The target is a plasmid stabilization protein from the Bacteroidota/Chlorobiota group.

Target sequence: MSWELINSSSFVKTVNKYTKHDTQFKNELIEILRILSENPYEPKLKTHKLKGALKGSLSCSINFNLRLIFSFETVTDKFGKKREVIILETIGTHYEVY

Starting minibinder: MSVPERVFEKLREKLGWKIEILIKIDALYWLEIDIDGRKGMASSRYIASPNEGFEFIVLDEEGNKLALVVYENGIIKVYDKNDNLKETINLND

This is the structural model for those sequences.
């Protein structure tokens, strides 16, 4: 089953920052989001846990310079049923996420 | 056409929203939406199961809420940024 990808305000803001004049990056991001939703640990993504201030979040590769920061969260529906979703947190350079 | 896609079509027809599906995987959708010239992004979230109910929040380019759309059992409800109900649309109308 695919994971739900939940937008955060920070993520949408950074997406608009990086995609405003960069169609190639937008297409790269869309492809990475498709893969992430199907399998967050797909080898191409190079997913790993972050340390320090970002502990609890994970990073995956969008391209050479930019990484997608996300986390897993358990959400409860109105019937009390729990499921795990992916929270899209932000996009940052390799230096910003280490 | 899936239930979520029928909802998007109804929003286009009744409210004039411009909706582009950027990602579709199973019943999960990632959308680019224009509401009266205001650009936003949304992702679908299930309320129970994809065919029984789902919702999505439209966030503008600054990450602020523009709208919330809730679909349950044939009824589309559209809320504004202040959670005031603005539209109720029957999917089958």
């Amino acid at each position: 089953m695919s994971w739900e990808l939940i937008n955060s305000s920070s993520f949408v803001k950074t997406v608009n920052k990086y995609t405003k004049h960069d169609t190639q990056f937008k297409n790269e991001l869309i492809e990475i989001l498709r893969i992430l939703s199907e399998n967050p640990y797909e080898p191409k993504l190079k997913t790993h846990k972050l340390k320090g201030a970002l502990k609890g979040s994970l990073s995956c590769s969008i391209n050479f310079n930019l990484r997608l920061i996300f986390s897993f969260e358990t959400v409860t529906d109105k019937f009390g049923k729990k499921r795990e979703v992916i929270i899209l947190e932000t996009i940052g350079t390799h230096y910003e996420v280490y | 056409m899936s239930v979520p896609e029928r909802v998007f079509e109804k929003l286009r027809e009744k409210l004039g929203w411009k909706i582009e599906i950027l990602i579709k995987i199973d019943a999960l959708y990632w959308l680019e939406i224009d509401i009266d010239g205001r650009k936003g992004m949304a992702s679908s979230r299930y309320i129970a199961s994809p065919n029984e109910g789902f919702e999505f929040i439209v966030l503008d380019e600054e990450g602020n809420k523009l709208a919330l759309v809730v679909y349950e059992n044939g009824i589309i409800k559209v809320y504004d940024k202040n959670d005031n109900l603005k539209e109720t649309i029957n999917l089958n109308d």

All structures and binding outcomes here are computed predictions, and none has been measured in the lab.

## Round 1: E61Q

Q: The binder's loop residue E61 rests against the target's N16 and hydrogen-bonds to it through its own backbone. What's the predicted binding outcome of E61Q?

A: No meaningful shift. Q61 keeps both interactions, and neither appears to need a negative charge. The starting design remains the current lead.

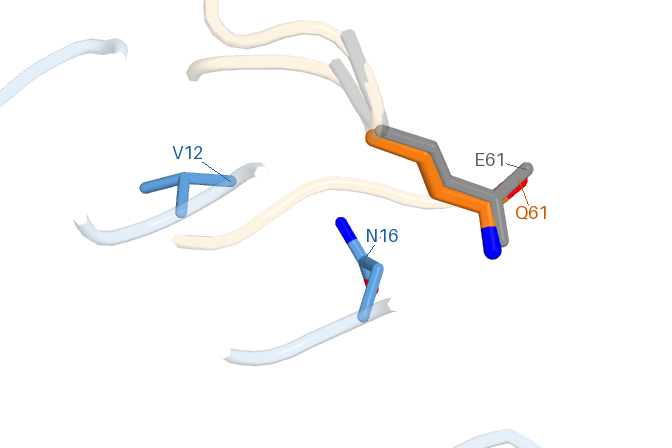
E61Q beside the target's V12 and N16, with the old side chain gray, the new one orange and target residues blue. In every panel, a dashed line is a polar contact in that particular model; the text goes by what most predictions agree on, which may be fewer bonds.

## Round 2: I23E

Q: I23, on the binder's first strand, touches L33 on a target helix. Is I23E expected to favour binding or disfavour it?

A: It strongly disfavours it, and the variant cannot be placed reliably on the target. A charged carboxylate is probably costly to bury against leucine.

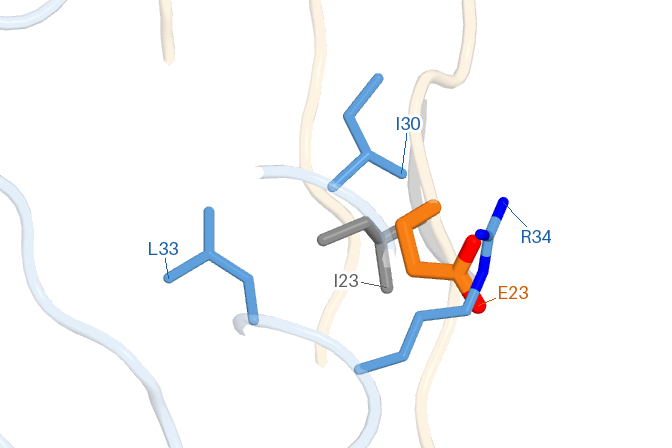
I23E overlaid on the earlier pose, near the target's I30, L33 and R34.

## Round 3: R45K

Q: The binder's loop residue R45 contacts the target's I6 and lies near R83, another positive charge. Does R45K confer improved recognition of the target?

A: No; predicted recognition is unaffected. K45 instead touches the target's E4 and hydrogen-bonds to the backbone of S2. The binder's L28 trades S2 and W3 for L5, and its S43 loses a hydrogen bond to the target's N7. Gains and losses may cancel, and R45 stays.

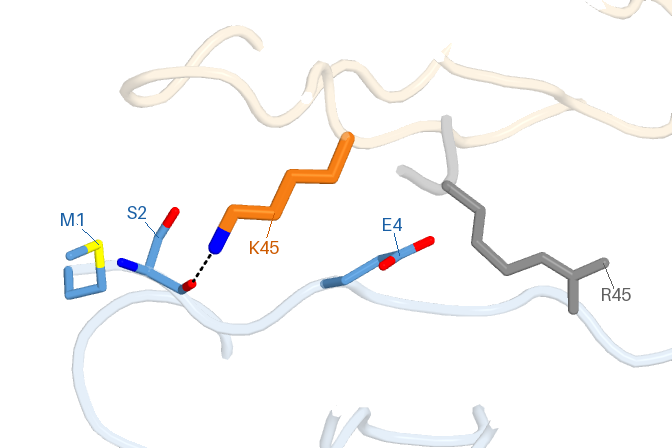
R45K near the target's M1, S2 and E4, with the old binder overlaid on the new pose.

## Round 4: I25V

Q: I25, on the binder's first strand, lies against the target's helical R34 and E38. How does I25V affect predicted recognition?

A: Recognition improves greatly, and this variant becomes the current lead. V25 touches the same residues, while the binder's S43 loses its hydrogen bond to the target's N7 backbone, so the contacts don't explain the gain. Perhaps valine, shorter by one carbon and equally suited to a strand, fits the helix more comfortably.

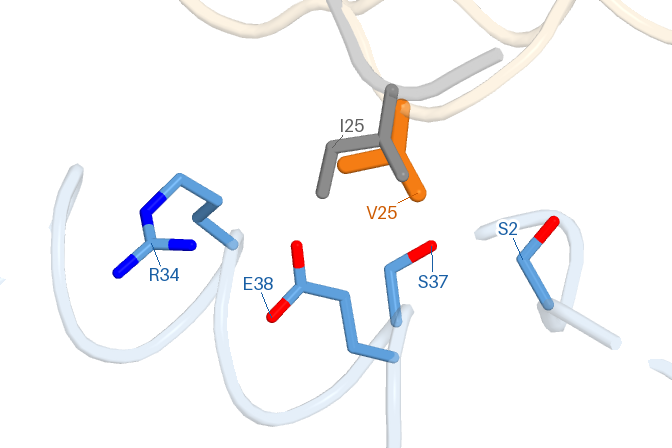
I25V with the target's S2, R34, S37 and E38.

## Round 5: S43N

Q: S43, on the binder's third strand, hydrogen-bonds to the backbone of the target's L5. Would S43N leave the binder binding any differently from the current lead?

A: Yes, much more weakly, the prediction says. N43 keeps that bond and adds contact with the target's I6, but the binder's L59 loses touch with N7. The larger side chain may crowd a tight spot beside the target's strand.

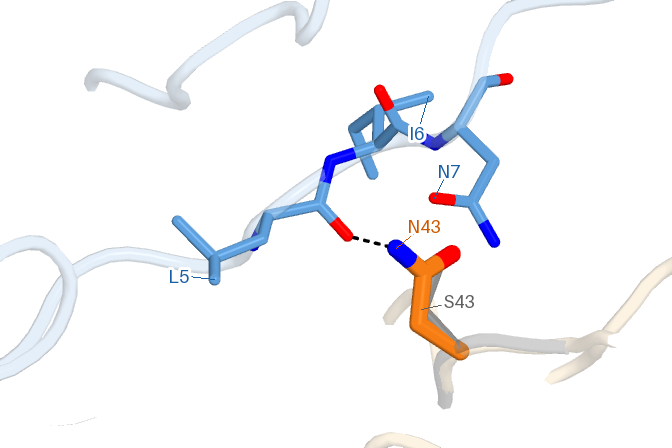
S43N alongside the target's L5, I6 and N7.

## Round 6: S43W

Q: Suppose I'm considering ordering S43W, which puts tryptophan in place of that same serine bonded to the target's L5. Should it bind better or worse than the current lead?

A: Far worse; predicted binding drops, and no dependable complex emerges. Taken with asparagine, this suggests there is little room for anything bigger than serine.

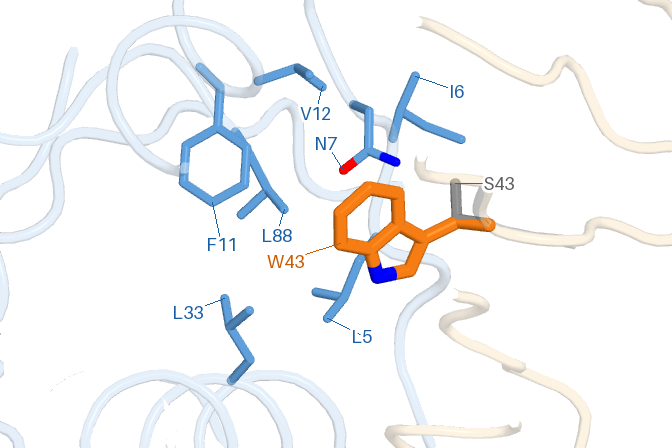
S43W overlaid on the earlier pose, among target residues including L5, N7, F11 and L33.

## Round 7: E61Q with V25

Q: In the current lead, which carries V25, the binder's E61 still touches the target's N16 and makes a backbone hydrogen bond to it. What's the computed outcome of E61Q here?

A: Again, no meaningful shift. Q61 stays against N16 but loses the hydrogen bond, which apparently contributes little. E61 is retained.

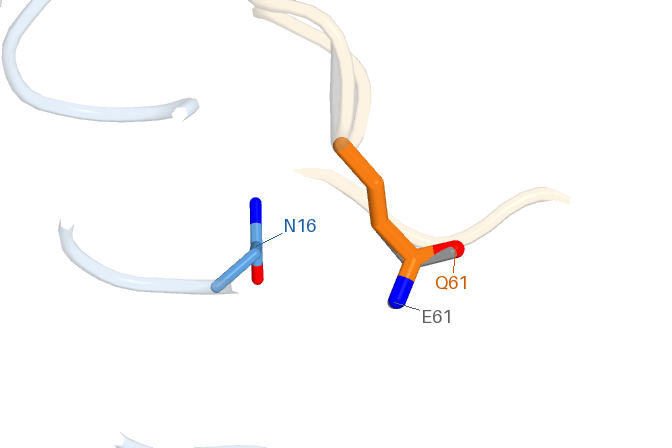
E61Q next to the target's N16.

## Round 8: G63T

Q: G63, in a binder loop, makes a backbone hydrogen bond to the target's S9. Does G63T favour predicted binding or disfavour it?

A: It disfavours it heavily, leaving the binder's position uncertain. Glycine has only a hydrogen for a side chain, allowing close approaches and unusual backbone angles. Threonine could interfere with either.

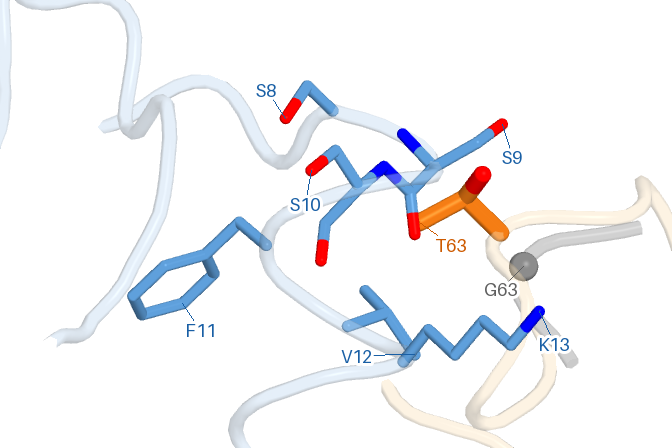
G63T overlaid on the earlier pose, beside target residues S8 through K13.

## Round 9: S44A

Q: The binder's loop residue S44 only grazes the target's E4. Does S44A confer improved recognition in the model?

A: No, recognition worsens. A44 has no lasting target contact. The binder's N51 picks up the target's F79, but its Y46 loses backbone hydrogen bonds to E4 and R83. The serine hydroxyl may help shape the loop that positions Y46.

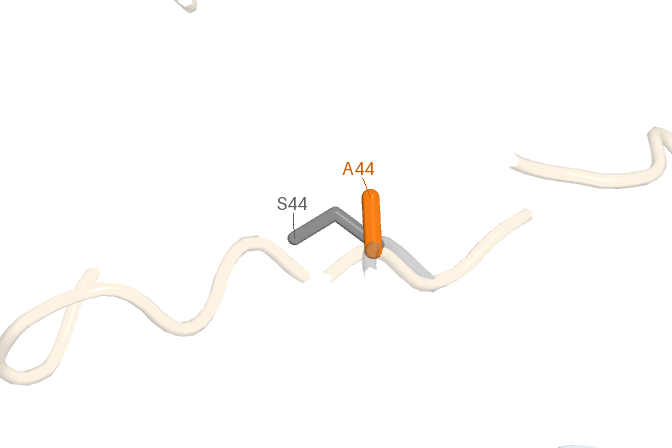
S44A, with no target residue close enough to draw.

## Round 10: E32Q

Q: E32, on the binder's second strand, forms a salt bridge with the target's K26. Can you help me understand the effect of E32Q on recognition?

A: Predicted recognition suffers. Q32 still hydrogen-bonds to K26, but a neutral amide lacks the charge attraction, which likely explains the loss. The same replacement makes little difference at position 61, where the partner is uncharged.

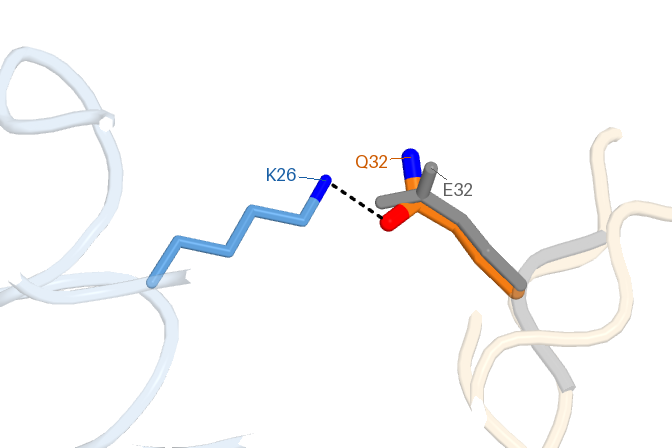
E32Q facing the target's K26.

## Round 11: G63M

Q: G63M replaces the binder glycine whose backbone bonds to the target's S9. Would it bind any differently from the current lead?

A: Yes, it is predicted to bind far more weakly, with no reliable placement on the target. Flexible methionine fares poorly just as branched threonine does, suggesting that having a side chain here is itself the problem.

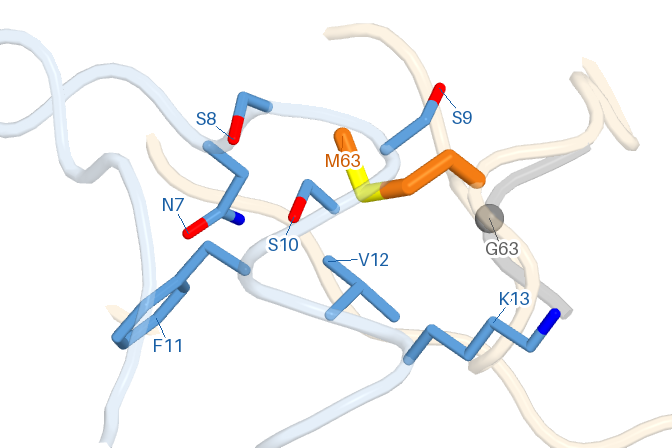
G63M overlaid on the earlier pose, beside target residues N7 through K13.

## Round 12: E72D

Q: E72, on the binder's fifth strand, forms a salt bridge with the target's K78. If I order E72D, should I expect better or worse binding?

A: Neither; the prediction is about the same, so E72 stays. D72 preserves the bridge, probably because lysine is flexible enough to meet a shorter acid. The binder also gains hydrogen bonds from S43 to the target's N7 and from I47 to K78, plus contact between A48 and F79, with no evident benefit.

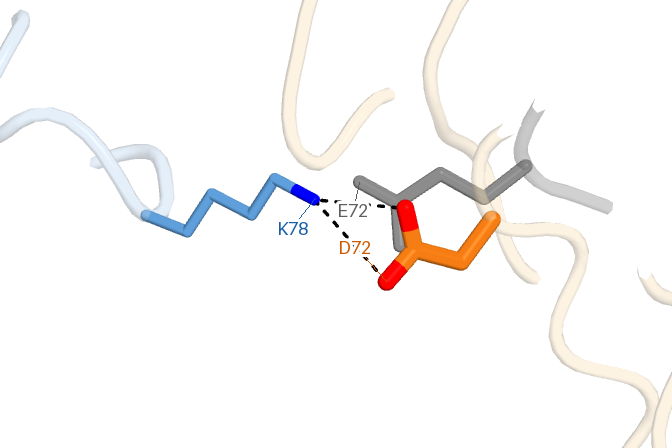
E72D and the target's K78.

## Round 13: D26G

Q: The binder's loop residue D26 hydrogen-bonds to the target's S2. What's the predicted binding outcome of D26G?

A: A reduction. G26 makes no persistent target contact. The binder's A48 gains the target's F79 and its R45 no longer sits close to R83, but these changes don't compensate. The lost bond, a looser loop, or both may be responsible.

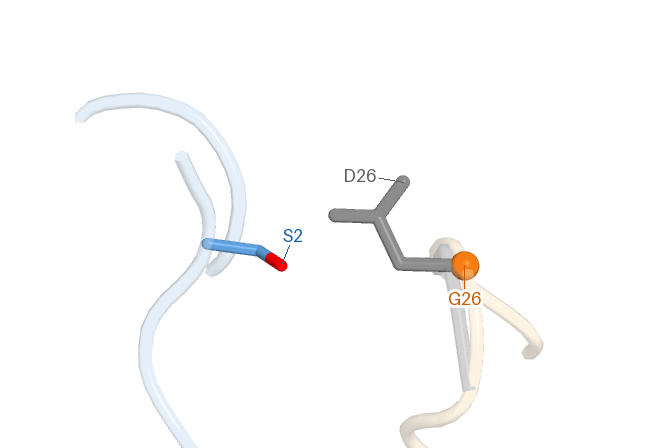
D26G near the target's S2.

## Round 14: M41S

Q: M41, on the binder's third strand, leans on V15 in a target helix. Does M41S favour binding or disfavour it?

A: It sharply disfavours predicted binding, and the model finds no convincing arrangement for the pair. Short, polar serine presumably cannot cover the hydrophobic surface that methionine reaches.

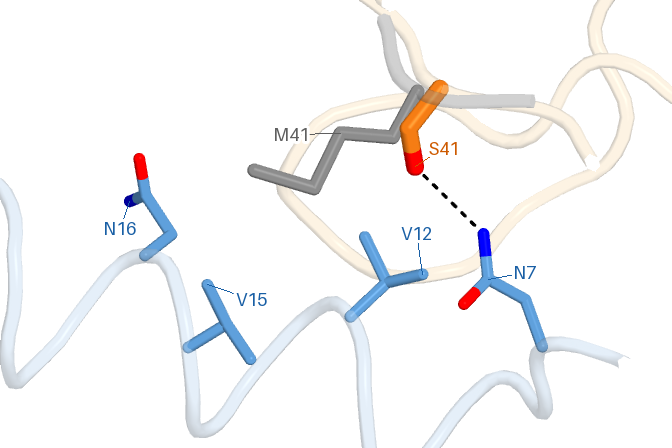
M41S with the target's N7, V12, V15 and N16.

## Round 15: I23V

Q: In the current lead, the binder's I23 touches the target's I30, L33 and R34. Does I23V confer improved recognition?

A: Yes, predicted recognition improves, making this the current lead, with valine at both 23 and 25. V23 keeps I30 and R34 but gives up L33, while the binder's V25 gains the target's S37. Valine remains nonpolar, unlike the glutamate tried earlier, and its smaller size may let the strand settle against the helix.

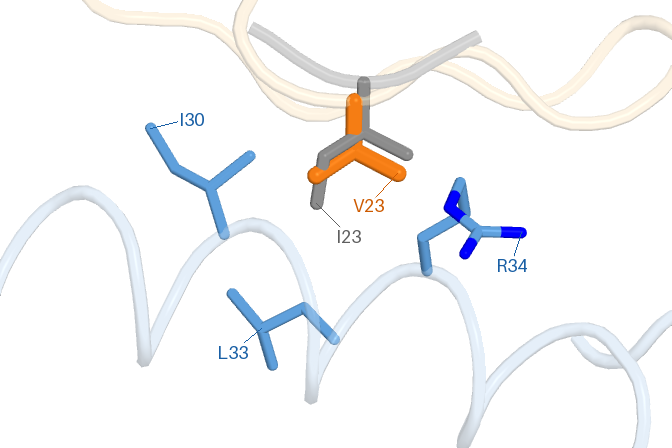
I23V against the target's I30, L33 and R34.

## Round 16: G53E

Q: G53, on the binder's fourth strand, has no consistent contact with the target. What does G53E do to recognition?

A: Predicted recognition looks essentially the same, and G53 is kept. E53 reaches the target's F79, though an acid is probably a weak partner for an aromatic ring. Elsewhere on the binder, D26 adds contact with the target's S2, V25 loses S37, and L28 trades S2 and E4 for L5.

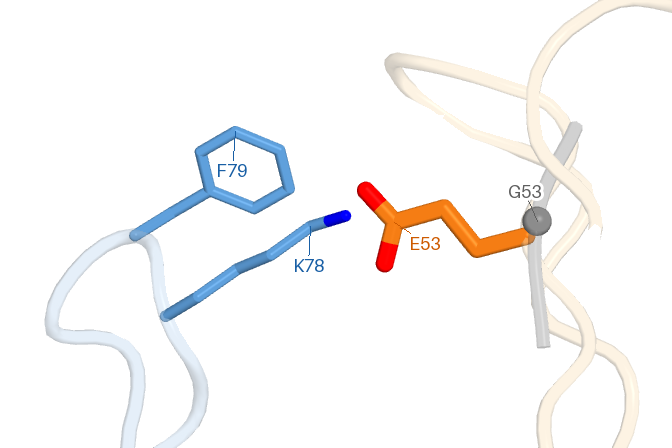
G53E near the target's K78 and F79.

## Round 17: L28F

Q: L28, on the binder's second strand, contacts the target's S2, W3 and E4. Would L28F bind any differently from the current lead?

A: Yes, more strongly in the prediction, and it becomes the current lead. F28 touches E4, L5 and S37, so its broad ring may better fill the space between the target's strand and helix. The binder's S43 regains its bond to the target's N7 backbone, while W30 and L59 lose nonpolar contact with N7. The binder's K39 also no longer sits near the like-charged target K26, which may help.

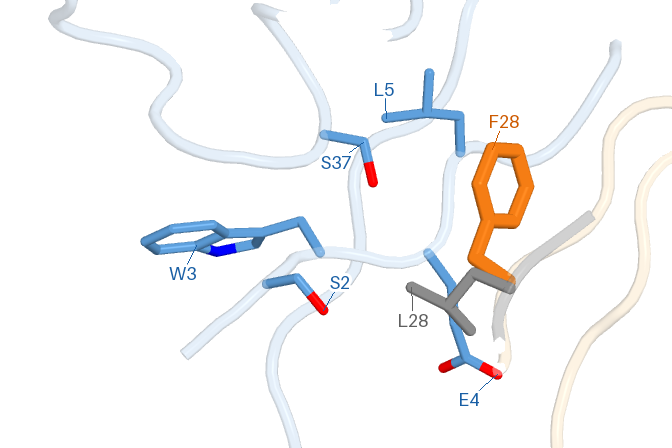
L28F with the target's S2, W3, E4, L5 and S37.

## The resulting design

The best design overall carries I23V, I25V and L28F. It is predicted to bind far better than the starting design, with a confidently modelled interface.

Final sequence: MSVPERVFEKLREKLGWKIEILVKVDAFYWLEIDIDGRKGMASSRYIASPNEGFEFIVLDEEGNKLALVVYENGIIKVYDKNDNLKETINLND

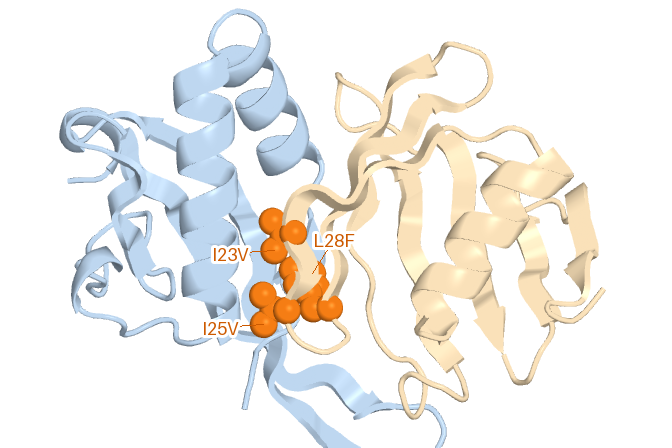
The whole final complex, with the target pale blue, the binder pale orange and the side chains that differ from the start as orange spheres.

## What this target wants

The predictions favour compact nonpolar side chains against the target helix bearing I30, R34 and S37. Valine beats isoleucine at binder positions 23 and 25, while glutamate at 23 is very costly. Larger groups suit other sites: phenylalanine at 28, between the target's L5 and S37, and methionine at 41, over V12 and V15. The binder's W30 touches the target's F11 and L33 and hydrogen-bonds to N7, though no round tests its importance.

Among the binder's polar residues, the predictions favour an acid at 32 facing the target's K26, D26 bonded to S2, and S44, which seems to support the Y46 loop. Either acid serves at 72 opposite the target's K78, and the replacements tried at 45, 53 and 61 matter little.

Above all, the predictions argue against enlarging the binder's S43 or G63, putting an acid at 23, or replacing M41 with a small polar residue. Extra contacts alone do not ensure better modelled binding to this target; the fit of each side chain appears to count for more.